# Nanobody variants against an AsnC-like helix-turn-helix protein

The covered surface consisted of two helices, a loop following the first, and nearby strand and loop residues of an AsnC-like helix-turn-helix protein from Thermomonosporaceae. The binder was a nanobody that met this patch with all three CDR loops. Every structure, gain, loss and neutral result here was computed, not measured.

Target sequence: MNAIAPSAVRPETGRAVRPETGREAALEALVRVRLVGGAEHEQFEKHLRAEATVVDAWRLAGDCDYEVRLSCRTLADLDIAVGELRSAGGHTSTTLVLHRVNLDEQ

Starting nanobody: EVQLVESGGGLVKPGGSLRLSCAASGRTDSILFMAWFRQAPGKEREFVSAIRRGGFTQYADSVKGRFTISRDNAKNSLYLQMNSLRAEDTAVYYCAALVEPGLVKEPEDYDVWGQGTLVTVSS

Structure prediction before any mutation:
């Protein structure tokens, strides 16, 4: 009768539960942004300052204007965050981070 | 740990003004954003305004031009100056702190909440 399906409403259970520590695991993505449609750099950078999902950002030379590192609690939040970057800037290309390579380990 | 306590709510006539305060204590250096949310009877908690650690501010469309968020770092206090109040601004107002990266306008992403202060706008 009632299938357990992802809700259209953001469920409270969409957050990852960290083992042992109770901290929620972060999902990270790298988003390349090329400003289009008259988007201005100053306005885009103001948008970056408006969101706490933006944990790093770089102004780039070359084909893309910015690289943005997002940290989100859920995939639904990541989808929202990427969508906001697209609305503010134009073209985005998103790559999920699977893990960071720890260069200090032996 | 962060603790938040709101004050300044009350009864005010339409067109009037009120200033809300939120005293923050504890490990306040870990806060990325502070925000005001509000909840009217029978409605979900909604975003009002936020201020980033670096001072960048943002507002819900419904309050732009009427409300001003500010922060006094020396007093560890967050303020919301509310002008030109309307009946639809009637709600319990909550101060909230975002300590881990998350969506600024999503109440579910905020880590710490105050108890709330009631604002009633009525003739």
């Amino acid at each position: 009768m009632n299938a357990i399906a992802p809700s259209a409403v953001r469920p409270e259970t969409g957050r990852a539960v960290r083992p042992e520590t109770g901290r929620e695991a972060a999902l990270e993505a790298l988003v390349r942004v090329r400003l289009v449609g008259g988007a201005e750099h100053e306005q885009f950078e103001k948008h970056l300052r408006a969101e706490a999902t933006v944990v790093d950002a770089w102004r780039l030379a070359g084909d893309c204007d910015y690289e943005v590192r997002l940290s989100c609690r859920t995939l639904a939040d990541l989808d929202i965050a990427v969508g906001e970057l697209r609305s503010a800037g134009g073209h985005t290309s998103t790559t999920l981070v699977l893990h960071r390579v720890n260069l200090d380990e032996q | 740990e962060v603790q938040l306590v709101e004050s300044g709510g009350g009864l005010v006539k339409p067109g009037g003004s009120l200033r809300l305060s939120c005293a923050a204590s504890g490990r306040t250096d870990s806060i990325l954003f502070m925000a005001w949310f509000r909840q009217a009877p029978g409605k979900e908690r909604e975003f009002v305004s936020a201020i980033r650690r670096g001072g960048f501010t943002q507002y819900a469309d419904s309050v732009k031009g009427r409300f001003t968020i500010s922060r006094d770092n020396a007093k560890n206090s967050l303020y919301l100056q509310m002008n030109s109040l309307r009946a639809e601004d009637t709600a319990v107002y909550y101060c909230a702190a975002l300590v881990e990266p998350g969506l600024v306008k999503e109440p579910e992403d905020y880590d710490v909440w105050g108890q709330g202060t009631l604002v009633t706008v009525s003739s």

Numbering is sequential along each chain and follows no antibody scheme. Each swap was made in the parent sequence, meaning the best design up to that trial.

## The charged edge of CDR3 and the CDR1 contact

Asp109Ser merited a look because it improved predicted binding. The binder's Asp109 had formed a salt bridge with target Arg15 and contacted target Arg73, but lay near the like charge of target Asp77. Serine traded these contacts for a backbone hydrogen bond to target Arg23, and binder Arg52 and Pro101 each lost a hydrogen bond. Relief of charge repulsion may have outweighed the losses. The swap entered the parent sequence.

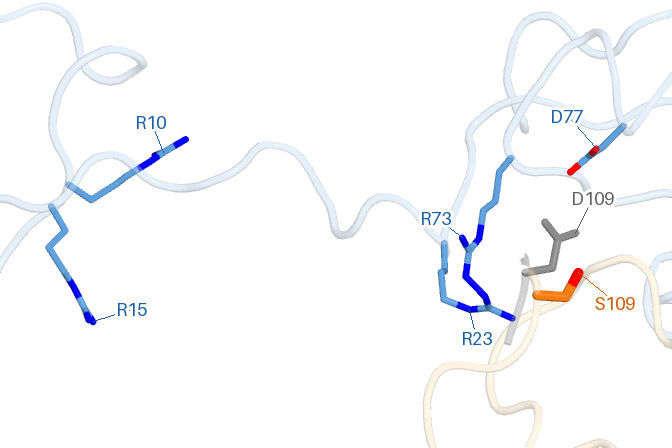
Asp109Ser, with the old side chain in gray, the new one in orange, and target Arg15, Arg23, Arg73 and Asp77 in blue. Throughout, dashed lines are the polar contacts of just the one model drawn; a bond that most other predictions lack is treated as absent in the text.

Once Phe33Tyr was made, the modelled grip was far looser than that of the parent sequence. In CDR1, Phe33 had rested against target Ala50, Glu51 and Ala52. Tyrosine kept the Ala52 contact and hydrogen-bonded to the target backbone at Arg49 and Ala50, while binder Val104 lost its bond to target Glu51. Accommodating the hydroxyl probably disturbed a close nonpolar fit.

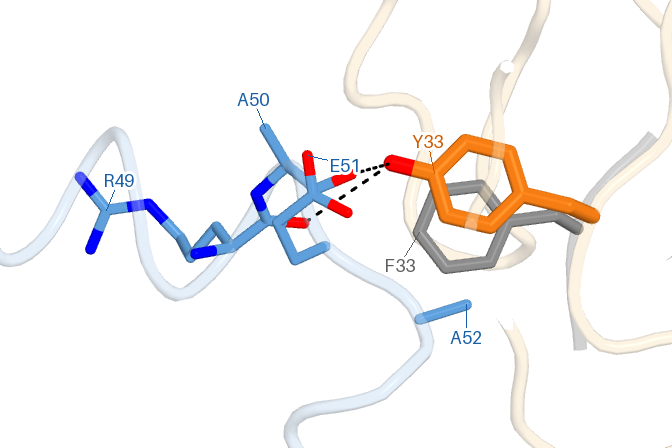
Phe33Tyr beside target Arg49, Ala50, Glu51 and Ala52.

Variant Glu100Gln gave roughly unchanged predicted affinity. The binder's Glu100 had formed a salt bridge with target Arg23, whereas glutamine only grazed target Arg23 and Arg73. The pose shifted, and binder Arg52 regained its hydrogen bond to the backbone of target Arg49. The salt bridge thus seemed dispensable or compensated for. The parent sequence kept glutamate.

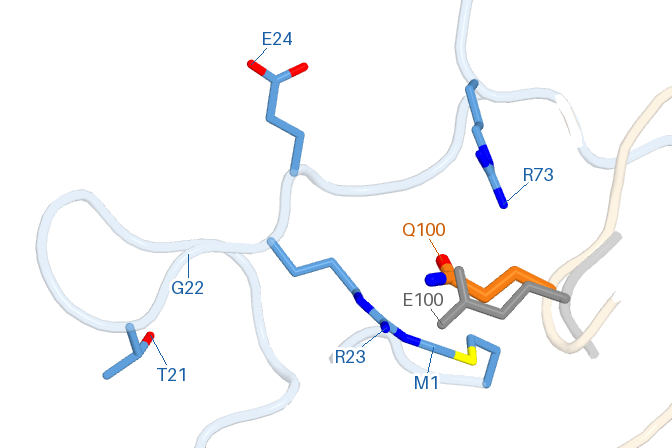
Glu100Gln with target Arg23, Glu24 and Arg73.

Phe33Met in the binder was expected to lower affinity. Methionine only brushed target Ala50 and Ala52, and added hydrogen bonds from binder Arg52 and Gly102 did not make up the difference. Taken with the tyrosine trial, this suggested that the target loop preferred a flat, wholly nonpolar ring.

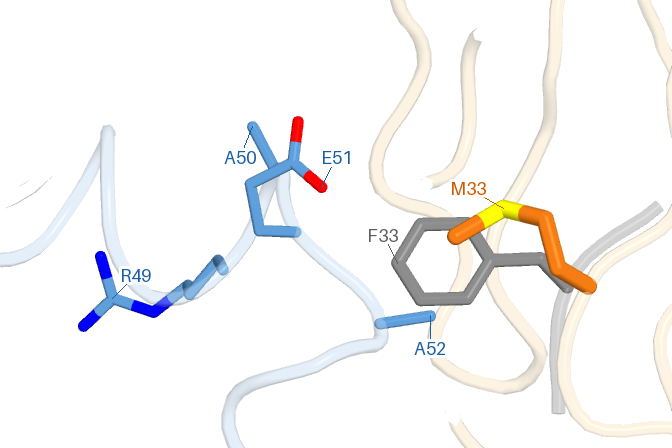
Phe33Met against the target stretch from Arg49 to Ala52.

## CDR3 across the target's loop, strands and helix

Tyr110Asp was of interest because it severely impaired predicted binding. The binder's Tyr110 had made only glancing contact with target Arg23, yet the variant could not be placed reliably on the target. So faint a contact did not explain the loss, although the ring may have supported the shape of CDR3.

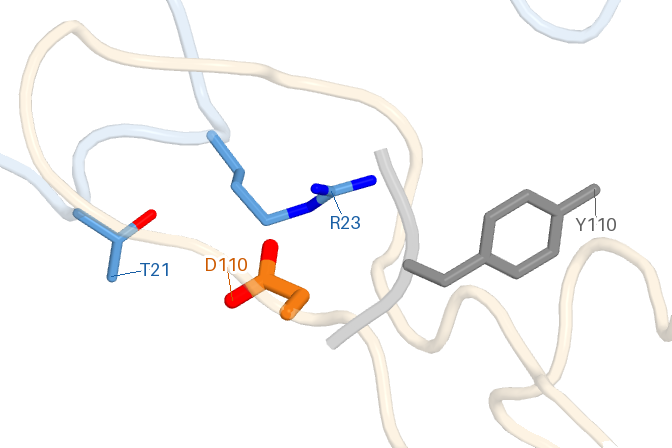
Tyr110Asp laid onto the earlier design's pose, with target Thr21 and Arg23.

With Gly102Ile in place, the binder was predicted to hold the target much more loosely than the parent sequence did. Its Gly102 had shared a backbone-to-backbone hydrogen bond with target Thr53, and the variant had no dependable pose. A bulky, beta-branched side chain probably did not fit where the two chains ran so close.

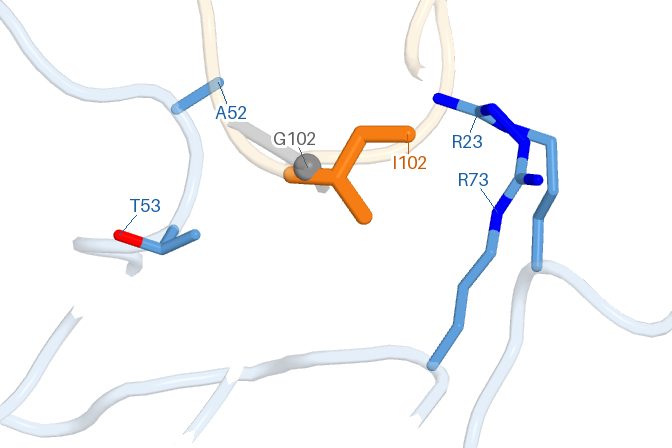
Gly102Ile superimposed on the earlier design's pose, near target Ala52, Thr53 and Arg73.

Variant Leu103Val showed a large loss of predicted affinity. The binder's Leu103 had nestled against target Thr53, Asp77 and Ile80, spanning loop and helix. Valine, one carbon shorter, merely skimmed target Glu51, Thr53 and Asp77 and no longer reached Ile80. Hydrophobicity without sufficient reach was apparently not enough.

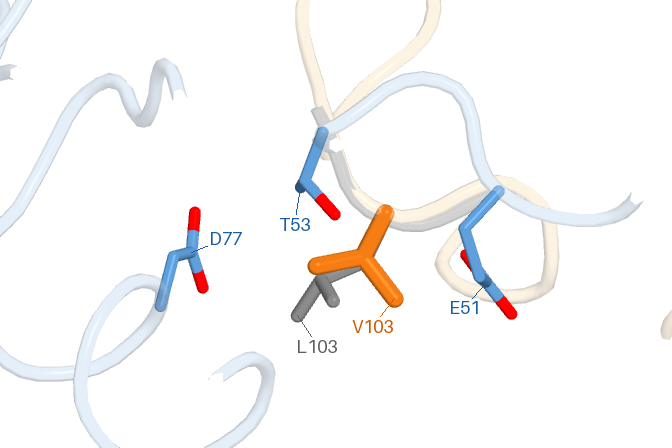
Leu103Val, with the old binder laid onto the new pose beside target Glu51, Thr53 and Asp77.

Pro101Asp in the binder was expected to reduce affinity. Proline had sat against the target's strand residues Val55 and Ser71. Aspartate formed salt bridges with target Arg18 and Arg73 and a hydrogen bond to Ser71, but gave up Val55, while binder Phe33 lost target Ala50. The new polar contacts may not have repaid the loss of nonpolar packing and of proline's rigidity.

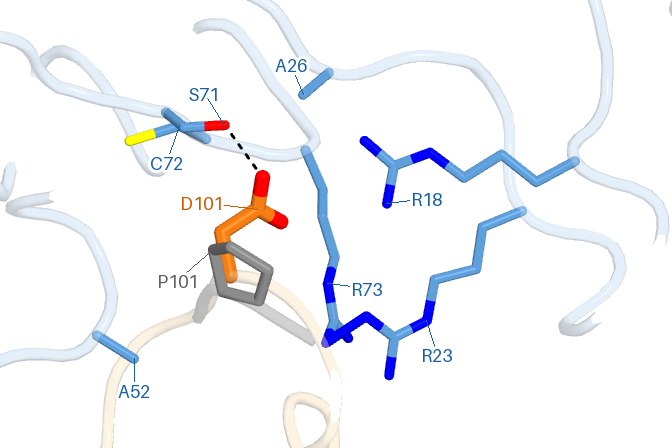
Pro101Asp among target Arg18, Ser71 and Arg73.

Leu103Tyr deserved attention because it weakened computed binding. Tyrosine still lay against target Thr53 and Asp77 and added a hydrogen bond to the latter's backbone, but lost target Ile80. The pose moved, and binder Phe33 came away from target Ala50. Both replacements for leucine had now missed Ile80, suggesting that its shape suited this site.

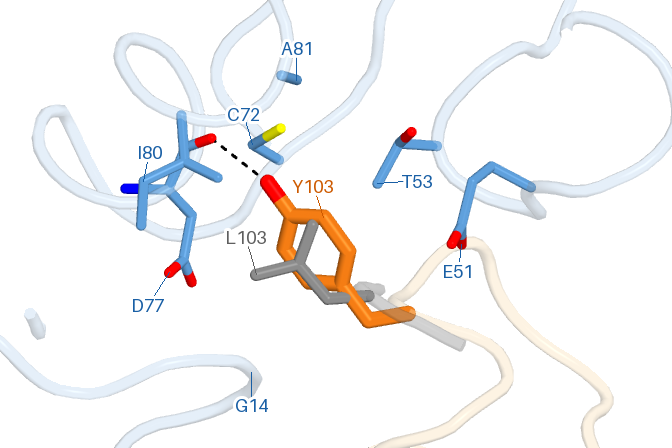
Leu103Tyr with target Thr53, Asp77 and Ile80.

After Val104Tyr, the predicted hold on the target was far weaker than in the parent sequence. The binder's Val104 had pressed against target Glu51 and Ala52, with its backbone hydrogen-bonded to Glu51. No trustworthy pose emerged for the variant, possibly because the large ring crowded this close approach.

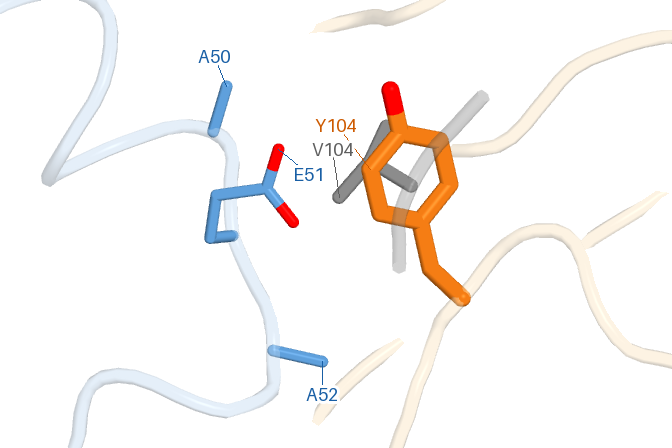
Val104Tyr near target Ala50, Glu51 and Ala52.

Variant Val99Trp registered a loss of predicted affinity. The binder's Val99 had made no consistent target contact, while tryptophan reached target Pro19 in a shifted pose. That contact alone did not explain the decline, though the added bulk may have disturbed the seating of CDR3.

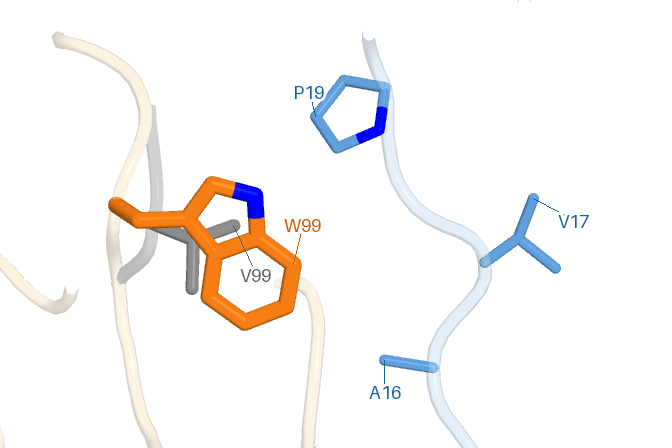
Val99Trp, with the old binder laid onto the new pose near target Ala16, Val17 and Pro19.

Gly102Ala in the binder was expected to raise affinity. The backbone bond to target Thr53 gave way to packing against target Arg73, the pose shifted, and binder Arg52 recovered its bond to the backbone of target Arg49. A methyl group plausibly filled a space too small for isoleucine and may also have steadied the loop. The swap joined Asp109Ser in the parent sequence.

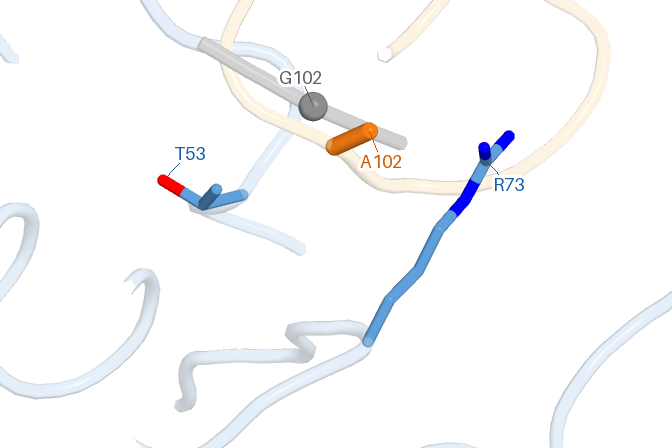
Gly102Ala with target Thr53 and Arg73.

## CDR2 against the target helix

Phe56Leu was worth examining because it sharply reduced predicted binding. The binder's Phe56 had covered target Lys46, Arg49 and Ala50, and leucine retained only the last two. As the pose shifted, binder Val104 lost both its packing and its hydrogen bond with target Glu51. The broad ring probably suited the aliphatic stems of lysine and arginine and helped to orient the whole binder.

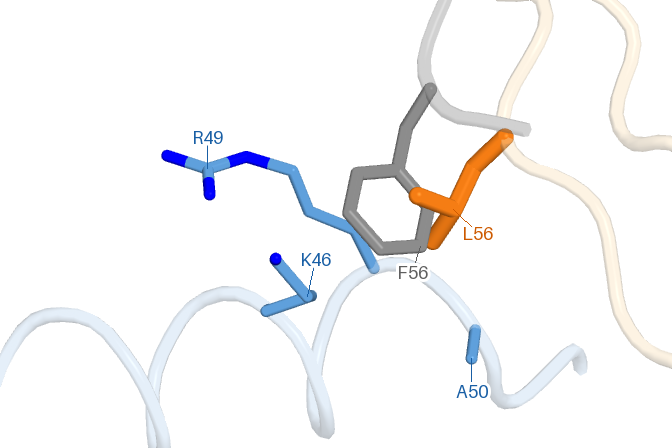
Phe56Leu against target Lys46, Arg49 and Ala50.

## The centre and flanks of CDR3

Once Pro101Thr was made, the modelled complex was much weaker than that of the parent sequence. Threonine preserved proline's contacts with target Val55 and Ser71 and added hydrogen bonds to Ser71. In the shifted pose, binder Glu100 also gained a salt bridge with target Arg73. These contacts did not account for the loss, which hinted that proline's backbone constraint mattered.

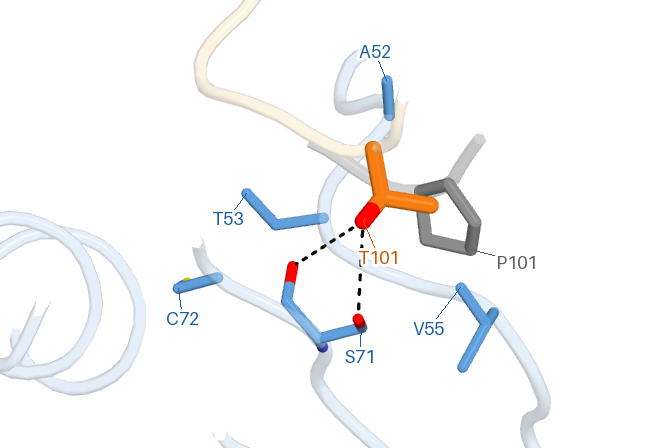
Pro101Thr beside target Val55 and Ser71.

Variant Glu106Tyr brought a gain in predicted affinity. The binder's Glu106 had lacked a stable partner, whereas tyrosine settled against target Ile80. The pose adjusted, binder Leu103 added contact with target Ala81, and binder Glu100 moved its salt bridge from target Arg23 to Arg73. Fuller coverage of the helix's nonpolar face was a likely reason. The swap was carried into the parent sequence.

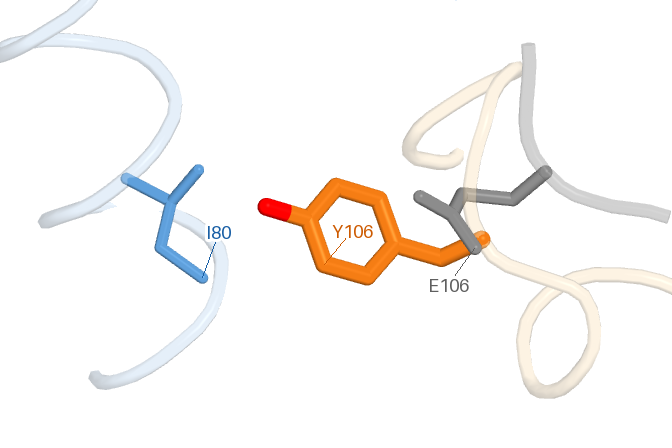
Glu106Tyr with target Ile80.

Leu98Asp in the binder was expected to lower affinity greatly. Leucine had touched target Ala52 only lightly, but the variant yielded no reliable pose. The lost contact seemed too small to be the cause; a charge in a possibly sheltered position at the base of CDR3 may have unsettled the loop.

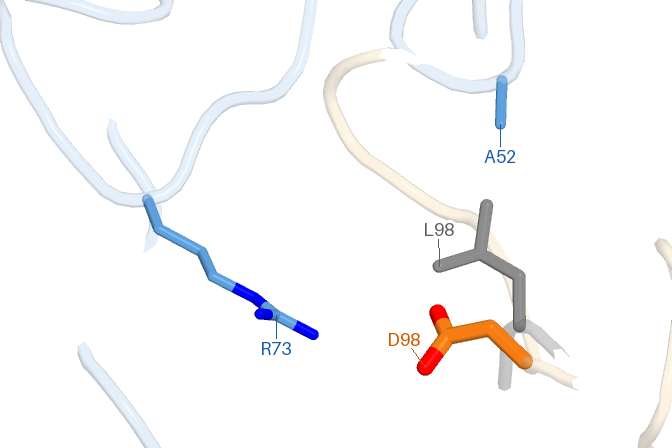
Leu98Asp laid onto the earlier design's pose, with target Ala52 and Arg73.

Pro101Phe warranted a look because it strongly impaired modelled binding. Phenylalanine kept the contacts with target Val55 and Ser71 and added Ala52. The pose shifted, and binder Ala102 gained backbone hydrogen bonds with target Ala52 and Thr53. Charged, polar and aromatic replacements had all added contacts yet fared worse, consistent with proline holding CDR3 in a useful shape.

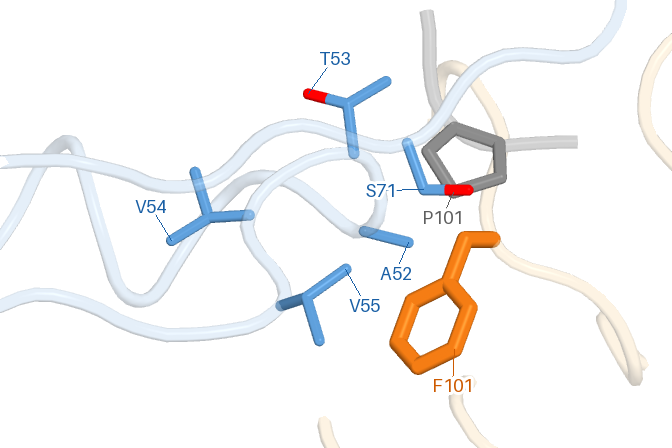
Pro101Phe among target Ala52, Thr53, Val55 and Ser71.

## The whole interface

The best variant carried Gly102Ala/Glu106Tyr/Asp109Ser. Its predicted binding ranked far above that of the starting nanobody, and its interface was modelled with confidence.

Final nanobody: EVQLVESGGGLVKPGGSLRLSCAASGRTDSILFMAWFRQAPGKEREFVSAIRRGGFTQYADSVKGRFTISRDNAKNSLYLQMNSLRAEDTAVYYCAALVEPALVKYPESYDVWGQGTLVTVSS

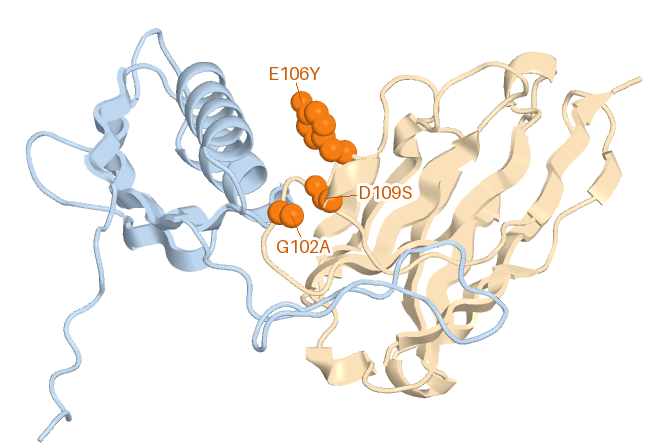
The final complex, with the target in pale blue, the binder in pale orange, and side chains that differ from the start as orange spheres.

The predictions favored a binder that covered the target from Lys46 to Val55 with closely fitted nonpolar side chains: phenylalanines at binder positions 33 and 56, proline at 101 and a compact valine at 104. Binder Leu103 and Tyr106 suited the helix around target Ile80. Near target Arg73, the models preferred a small alanine at binder position 102 and a neutral serine at 109. Binder Arg52 and Gln58 supplied hydrogen bonds to the target backbone, and binder Glu100 and Asp111 paired with target Arg73, though of these four only Glu100 was varied, with little effect in an earlier parent sequence.

The predictions disfavored bulky replacements at binder positions 99, 102 and 104, a shorter or aromatic side chain at 103, and aspartate in place of Leu98 or Tyr110, however little those two touched the target. They also weighed against giving up a well-fitted ring or proline's rigidity for extra hydrogen bonds or salt bridges.